Nanobody design against a Desulfosarcina adhesin

This site on a Desulfosarcina adhesin, possibly a single domain of the protein, poses two chemical problems at once. Its strands offer backbone groups that need well-aligned hydrogen-bond partners, while the aromatic and aliphatic side chains around them need nonpolar cover, with charged residues close by. The binder is a nanobody of 120 residues. All structures and binding effects described here come from computation, and none has been observed experimentally.

Target sequence: MLTVTGSAAQAVAEYFKTMEVKPVRIFLSQGCGGRQLAMALDEAKPSDAVVETGGFQFIMDRTLLDQAQSVQIDYADMGFRISSSLELAGGCRGCDTTGCCCS

Starting nanobody: QVQLVESGGGLVQAGGSLRLSCAASGSSIRNYHLGWYRQAPGKQREVVATSFSPGVPLYADSVKGRFTISRDNDKNTVDLQMNNLKPEDTADYYCRAERRDSSGEYYDYWGQGTQVTVSS

Modelled complex:
């Protein structure tokens, strides 16, 4: 199940004040330390689960959502957080070859 | 005050890669929303990627899966790794830092830009 908190919906509303409103896709991104859930602007496809909250659409590939079982998008501490049951490799290693950065 | 300086732009052939870097000085970027924006000739400036503090990045549709934003709070930098570049990615690329403090004051800083040209 894909859920979006009220805080996240309000933060998305702030983001779209100066931009054209588009659906927000949750997807697996290829990051420095491996795959991470990320957000992108996109259009809904027949294969997506769609959740409307606060007048905005949030979309996620239905197969990916089934693997994650539950996905929650929250906004806290001035940032978006995505919680799920997916086991993901996390973190960065140092930038000693092409491209990756760490905190 | 935060000062932002972009680097890493240049000429690259389609399908190539570039890594842009934005160095911040004057204050820590730890509590800032950081972003990369671009403006092609004759077009409006558009968002490319946003790095929230903390949290999950958000990408424009046109760069999803090809570009990766990353920040390093210790080095005070935010980078944009651009892979599988296309001629339509040709633009001036700008770094932005923005923050709203607990009193509601808003801070918004831009770099001067770095040019990326992707040839076919």
């Amino acid at each position: 199940m894909l859920t979006v908190t009220g805080s996240a919906a309000q933060a998305v509303a702030e983001y779209f004040k100066t931009m054209e409103v588009k659906p927000v896709r949750i997807f697996l991104s290829q990051g420095c330390g491996g795959r991470q859930l990320a957000m992108a602007l996109d259009e809904a496809k027949p294969s997506d689960a769609v959740v409307e909250t606060g007048g905005f659409q949030f979309i996620m590939d239905r197969t990916l959502l089934d693997q994650a079982q539950s996905v929650q998008i929250d906004y806290a501490d001035m940032g978006f957080r995505i919680s799920s049951s997916l086991e993901l490799a996390g973190g960065c290693r140092g930038c000693d070859t092409t491209g990756c950065c760490c905190s | 005050q935060v000062q932002l300086v972009e680097s890493g732009g240049g000429l690259v052939q389609a399908g190539g890669s570039l890594r842009l870097s934005c160095a911040a000085s004057g204050s820590s970027i730890r509590n800032y929303h950081l972003g990369w924006y671009r403006q092609a000739p004759g077009k409006q400036r558009e968002v490319v990627a946003t790095s929230f503090s903390p949290g999950v990045p958000l990408y424009a549709d046109s760069v999803k899966g090809r570009f990766t934003i990353s920040r390093d709070n210790d080095k005070n930098t935010v980078d944009l790794q651009m892979n599988n570049l296309k001629p339509e990615d040709t633009a001036d690329y700008y770094c932005r830092a923005e923050r709203r403090d607990s009193s509601g004051e808003y801070y918004d800083y831009w770099g001067q830009g770095t040019q990326v040209t992707v040839s076919s």

Nanobody numbering is sequential along the chain. In the starting model, its CDR2 loop supplies most of the interface, with Val56, Pro57 and Tyr59 pairing backbone to backbone with target Phe80, Met39 and Leu41. In CDR1, His33 hydrogen-bonds to the backbone of target Met78. In the framework, Lys64 forms a salt bridge with target Asp42. Every swap below is in the nanobody and is made on the best design so far.

Mutant 1. Ser53Arg/Val56Pro is predicted to be severely damaging. In CDR2, Ser53 only grazes the target loop around Met78, but Val56 packs against target Ala38, Met39 and Ile82 and pairs with the backbone of Phe80. The mutant has no reliable docked position. Proline lacks a backbone NH and could break that pairing, although the bulky arginine may also contribute.

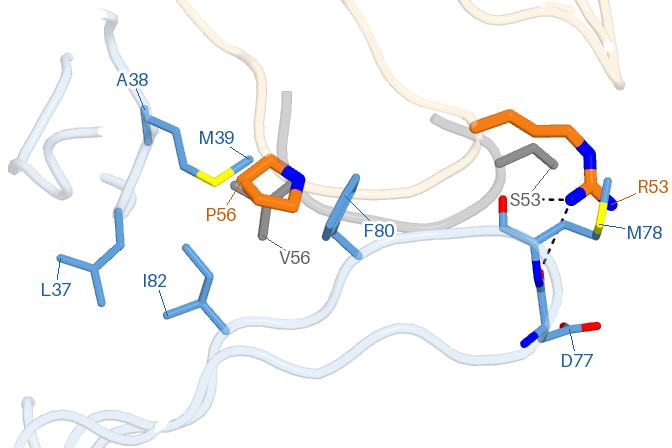
Ser53Arg/Val56Pro near target Ala38, Met39, Met78, Phe80 and Ile82, with old side chains gray, new ones orange and target residues blue. In every panel, a dashed line is a polar contact in that particular model; the discussion ignores those that don't recur across predictions.

Mutant 2. Gly55Val/Pro57Ala comes out far behind in the prediction. Gly55 lightly brushes target Phe80, and Pro57 hydrogen-bonds through its backbone to target Met39; after the swaps, the complex cannot be placed with confidence. Alanine retains the carbonyl needed for that bond, so the cause may be loop shape, which both glycine and proline strongly influence.

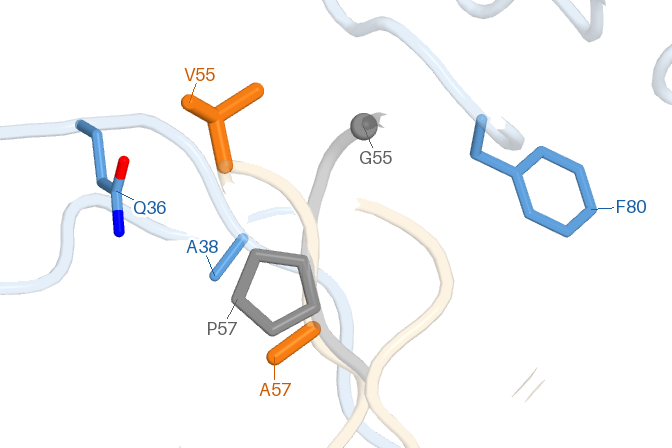
Gly55Val/Pro57Ala with target Gln36, Ala38 and Phe80.

Mutant 3. Pro57Phe is predicted to be strongly deleterious. The backbone link to target Met39 gives way to an uncertain binding mode, and this time a single swap is responsible. The proline ring probably holds CDR2 in a shape suited to the target strand, whereas phenylalanine loosens the backbone and adds bulk.

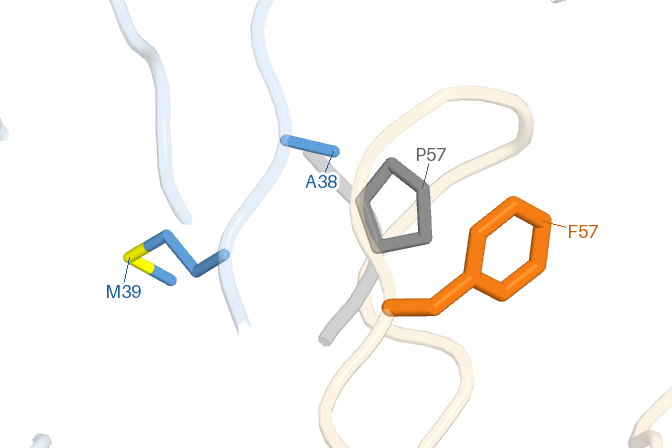
Pro57Phe beside target Ala38 and Met39.

Mutant 4. With Asn31Tyr/Phe52Met, the prediction falls far behind the best design so far. Asn31 in CDR1 makes only glancing contact with target Met78, while Phe52 in CDR2 rests against target Phe80. No dependable arrangement emerges for the mutant. Flexible methionine may be a poor substitute for a flat ring against another aromatic, but its effect cannot be separated from that of the new tyrosine.

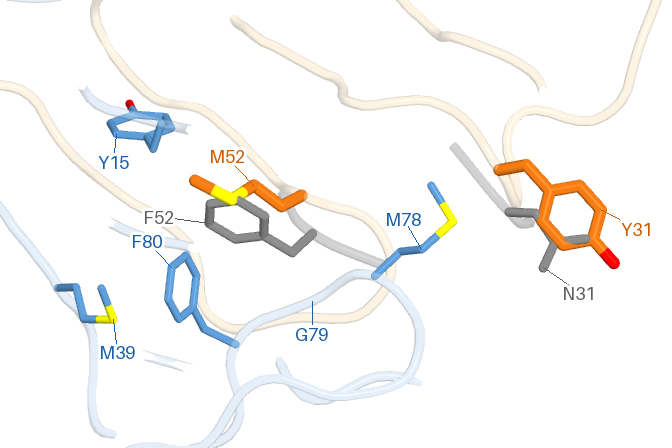
Asn31Tyr/Phe52Met with target Tyr15, Met39, Met78 and Phe80.

Mutant 5. Phe52Leu/Leu58Gly is predicted to be highly damaging. Before the swaps, Phe52 covers target Phe80, and Leu58, also in CDR2, lies against target Tyr15, Met39 and Leu41. Afterwards the docking is unresolved. Shrinking one side chain and deleting the other plausibly leaves too little nonpolar surface to cover this patch.

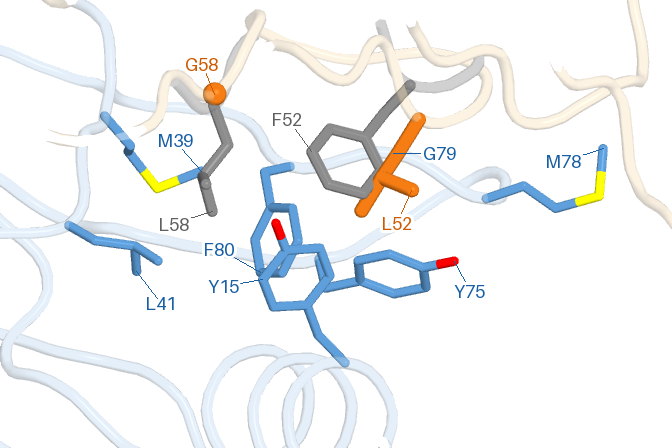
Phe52Leu/Leu58Gly, laid onto the earlier design's pose, with target Tyr15, Met39, Leu41 and Phe80.

Mutant 6. Pro54Val/Pro57Gly comes out behind in the prediction. Pro54 in CDR2 leans on target Asp77 and Pro57 bonds to the backbone of target Met39, but the mutant has no trustworthy fit. Losing the restraint at position 57 is a possible cause. The contacts do not explain why this setback is smaller than the earlier ones.

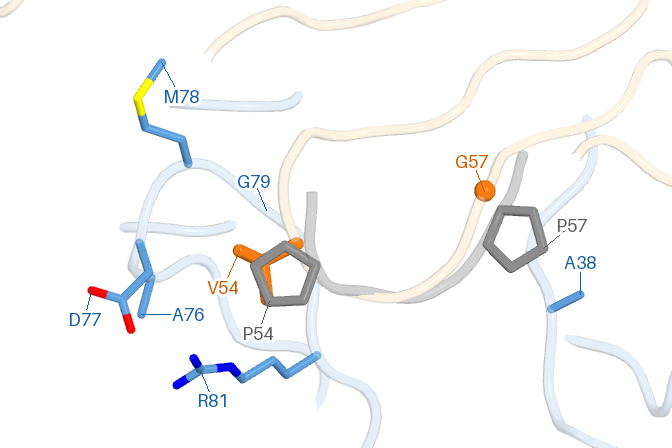
Pro54Val/Pro57Gly with target Ala38, Asp77, Met78 and Arg81.

Mutant 7. Tyr59Phe is predicted to be neutral. Phenylalanine keeps the backbone hydrogen bonds to target Met39 and Leu41 but loses the packing against Phe27. Elsewhere, nanobody Arg100 gains a salt bridge with target Glu14 while approaching the like charge of Lys17. The hydroxyl appears dispensable, though these changes may offset each other. The swap is not carried forward.

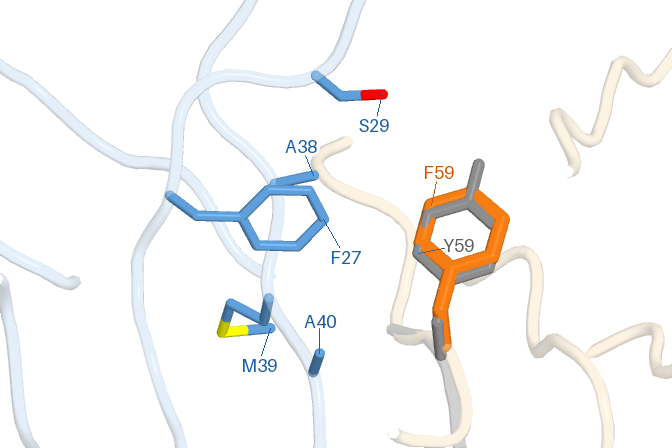
Tyr59Phe with target Phe27, Ser29, Met39 and Ala40.

Mutant 8. Pro54Gly is predicted to be advantageous. Proline's packing on target Asp77 is replaced by a backbone hydrogen bond from glycine to target Met78, and neighbouring Ser53 also gains a bond to the Met78 backbone. Glycine supplies an NH and allows backbone angles that proline forbids, which probably lets this part of CDR2 settle against the target loop. This mutant becomes the best design so far.

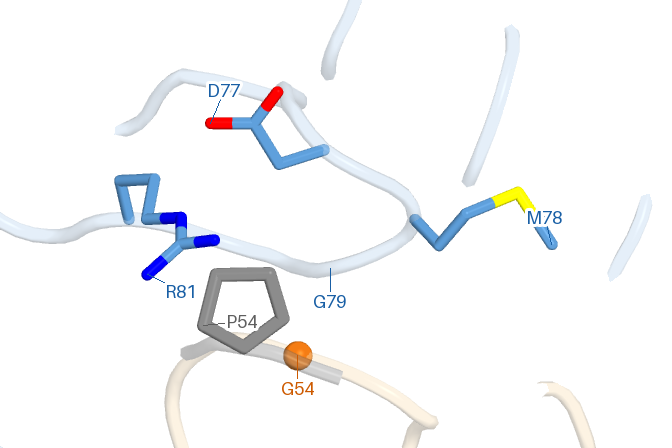
Pro54Gly with target Asp77, Met78, Gly79 and Arg81.

Mutant 9. For Pro57Arg, the predicted effect is strongly deleterious. Arginine keeps the backbone bond to target Met39 and adds a hydrogen bond to Gln36. However, the nanobody shifts on the target, and its Val56 picks up packing on target Arg81 while losing the backbone bond to Phe80. The new polar contact seems poor compensation for disturbed backbone pairing, which again suggests a shaping role for Pro57.

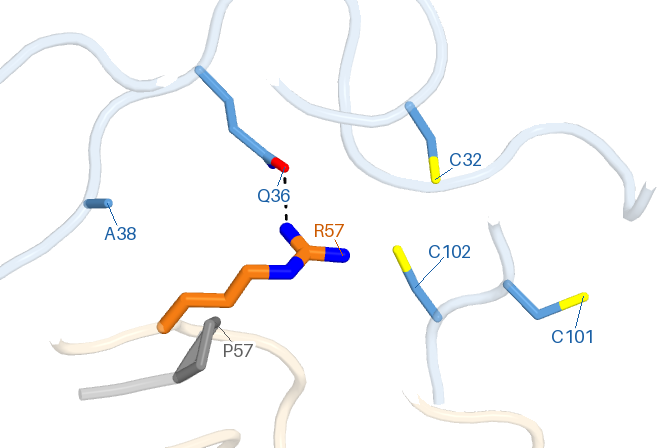
Pro57Arg with target Cys32, Gln36 and Ala38.

Mutant 10. Phe52Val/Leu58Trp lands far behind in the prediction. In the best design so far, Phe52 contacts both Tyr15 and Phe80 of the target, and Leu58 meets Tyr15, Met39 and Leu41. The mutant finds no convincing placement. Valine may leave a gap while tryptophan crowds the adjacent space, so preserving hydrophobicity does not appear sufficient.

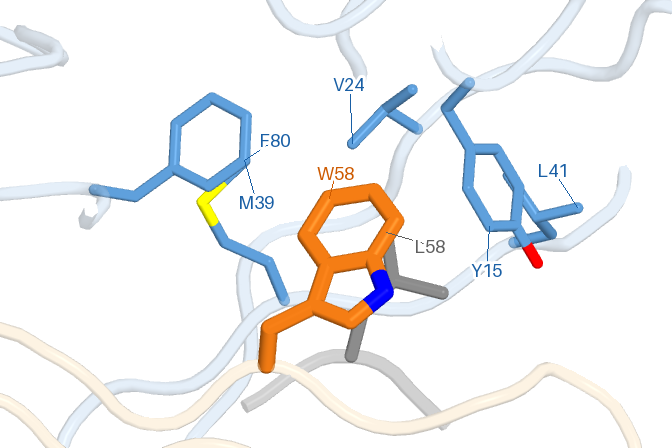
Leu58Trp with target Tyr15, Val24, Met39, Leu41 and Phe80.

Mutant 11. Thr50Val/Leu58Trp is predicted to be very damaging. Thr50 in CDR2 only skims target Tyr15, whereas Leu58 packs against it and against Met39 and Leu41. The modelled complex again becomes uncertain. Tryptophan is shared with the previous mutant, which points to overcrowding at position 58, although it is not tested alone and losing the threonine hydroxyl could also matter.

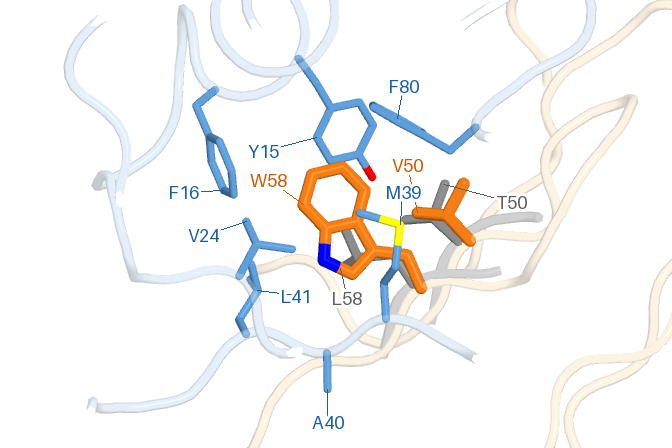
Thr50Val/Leu58Trp with target Tyr15, Phe16, Met39, Leu41 and Phe80.

Mutant 12. Ser53Ala/Glu105Arg comes out ahead in the prediction. Like serine, Ala53 packs on target Met78 and hydrogen-bonds to its backbone, now specifically through its own backbone, so no hydroxyl is needed for the link. Nanobody Asn31 also gains packing on Met78. Position 105 in CDR3 has no persistent target contact before or after its charge reversal. Closer nonpolar cover of the methionine is a plausible explanation, but neither swap can be credited alone. Both are carried forward in the best design so far.

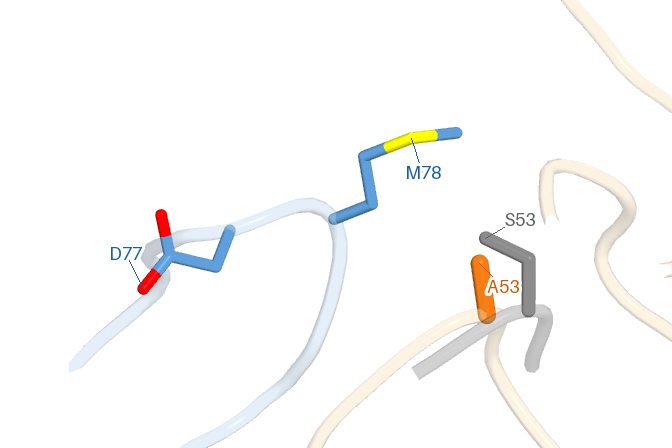
Ser53Ala beside target Asp77 and Met78.

Mutant 13. Gly54Leu/Tyr59Gly is predicted to be severely deleterious. Gly54 pairs with the backbone of target Met78, while Tyr59 pairs with Met39 and Leu41 and covers Phe27. The mutant lacks a well-defined position on the target. Leucine may restrict the turn, and glycine at 59 removes a ring and may slacken the paired strand; either could account for the loss.

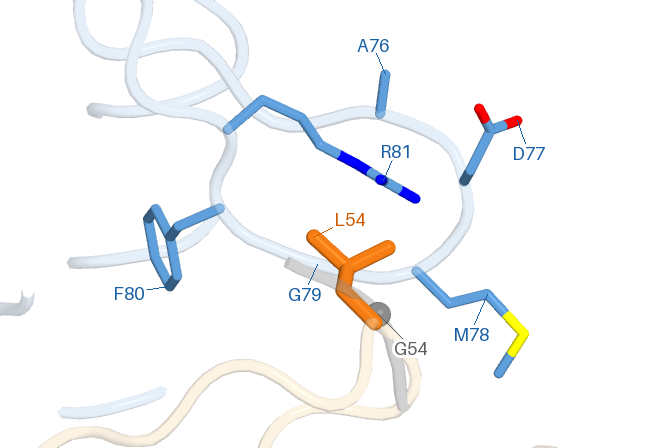
Gly54Leu, laid onto the earlier design's pose, with target Asp77, Met78, Gly79 and Arg81.

Mutant 14. Gly55His finishes far behind in the prediction. Glycine sits lightly against target Gly79, Phe80 and Arg81, and histidine makes no lasting target contact. Such a small change in contacts does not explain so large a loss. The turn may need glycine's backbone freedom or lack room for a side chain, which would also fit the result with Gly55Val/Pro57Ala.

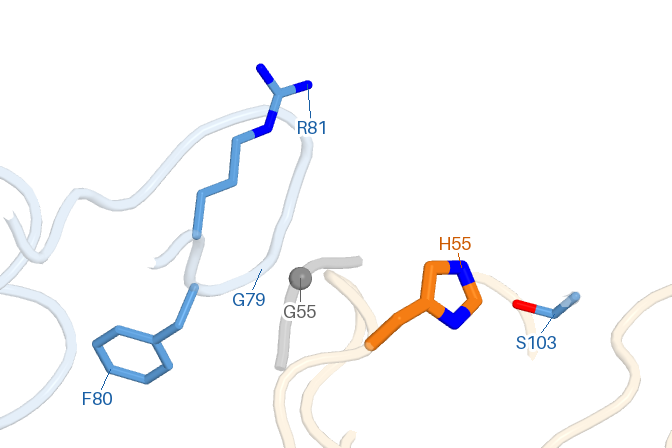
Gly55His with target Gly79, Phe80 and Arg81.

Mutant 15. The prediction for Phe52His is one of severe damage. Phenylalanine packs against target Tyr15 and Phe80, whereas the histidine mutant cannot be docked reliably. Histidine is aromatic too, but smaller and polar. Together with the mutants carrying methionine, leucine or valine here, this suggests that the patch favors a full-sized nonpolar ring.

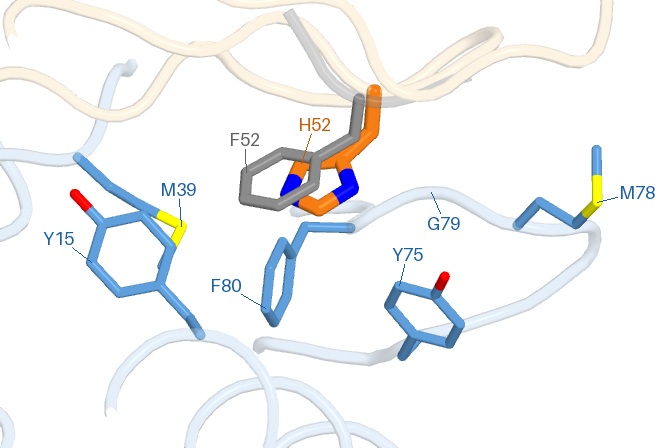
Phe52His with target Tyr15, Met39, Tyr75 and Phe80.

Mutant 16. Gly54Asn/Gly55Leu is predicted to be highly deleterious. Gly54 bonds to the backbone of target Met78 and Gly55 skirts target Gly79 to Arg81, but no credible binding mode remains once both are replaced. Added side chains probably obstruct the turn or its close approach to the target. The swap at 55 might suffice, so the cost of Asn54 is unknown.

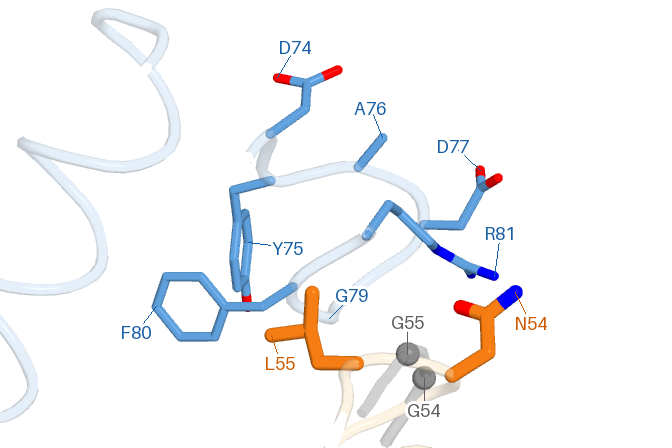
Gly54Asn/Gly55Leu, laid onto the earlier design's pose, with target Tyr75, Asp77, Gly79, Phe80 and Arg81.

The best design overall is mutant 12, which differs from the start by Ser53Ala/Pro54Gly/Glu105Arg. It comes out far ahead of the starting nanobody in the prediction, with moderate confidence in the modelled interface.

Final nanobody: QVQLVESGGGLVQAGGSLRLSCAASGSSIRNYHLGWYRQAPGKQREVVATSFAGGVPLYADSVKGRFTISRDNDKNTVDLQMNNLKPEDTADYYCRAERRDSSGRYYDYWGQGTQVTVSS

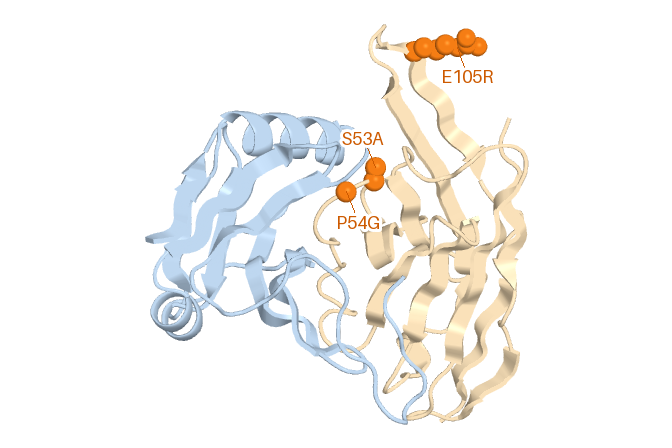
The final complex, with the target pale blue, the nanobody pale orange and the side chains that differ from the start as orange spheres.

For this target, the predictions favor a CDR2 that pairs backbone to backbone with target Met78, Phe80, Met39 and Leu41. That pairing runs through nanobody Ala53, Gly54, Val56, Pro57 and Tyr59. The preferred pattern is a small residue at 53, glycines at 54 and 55, a compact nonpolar residue with a free NH at 56, and proline at 57. The evidence is firmest at 54, 55 and 57, where single swaps were tested.

Around this backbone, the predictions favor closely fitted nonpolar side chains: phenylalanine at 52 against target Tyr15 and Phe80, leucine at 58 against target Tyr15, Met39 and Leu41, and either tyrosine or phenylalanine at 59. In the final model, nanobody Thr50 hydrogen-bonds to target Tyr15, Asn31 and His33 cover target Met78, and Lys64 keeps its salt bridge with target Asp42, though none of these is tested alone. The predictions argue against bulk in the glycine turn, replacing Pro57, and a smaller or polar residue at 52. Less directly, they also disfavor proline at 56 and large size changes at 58.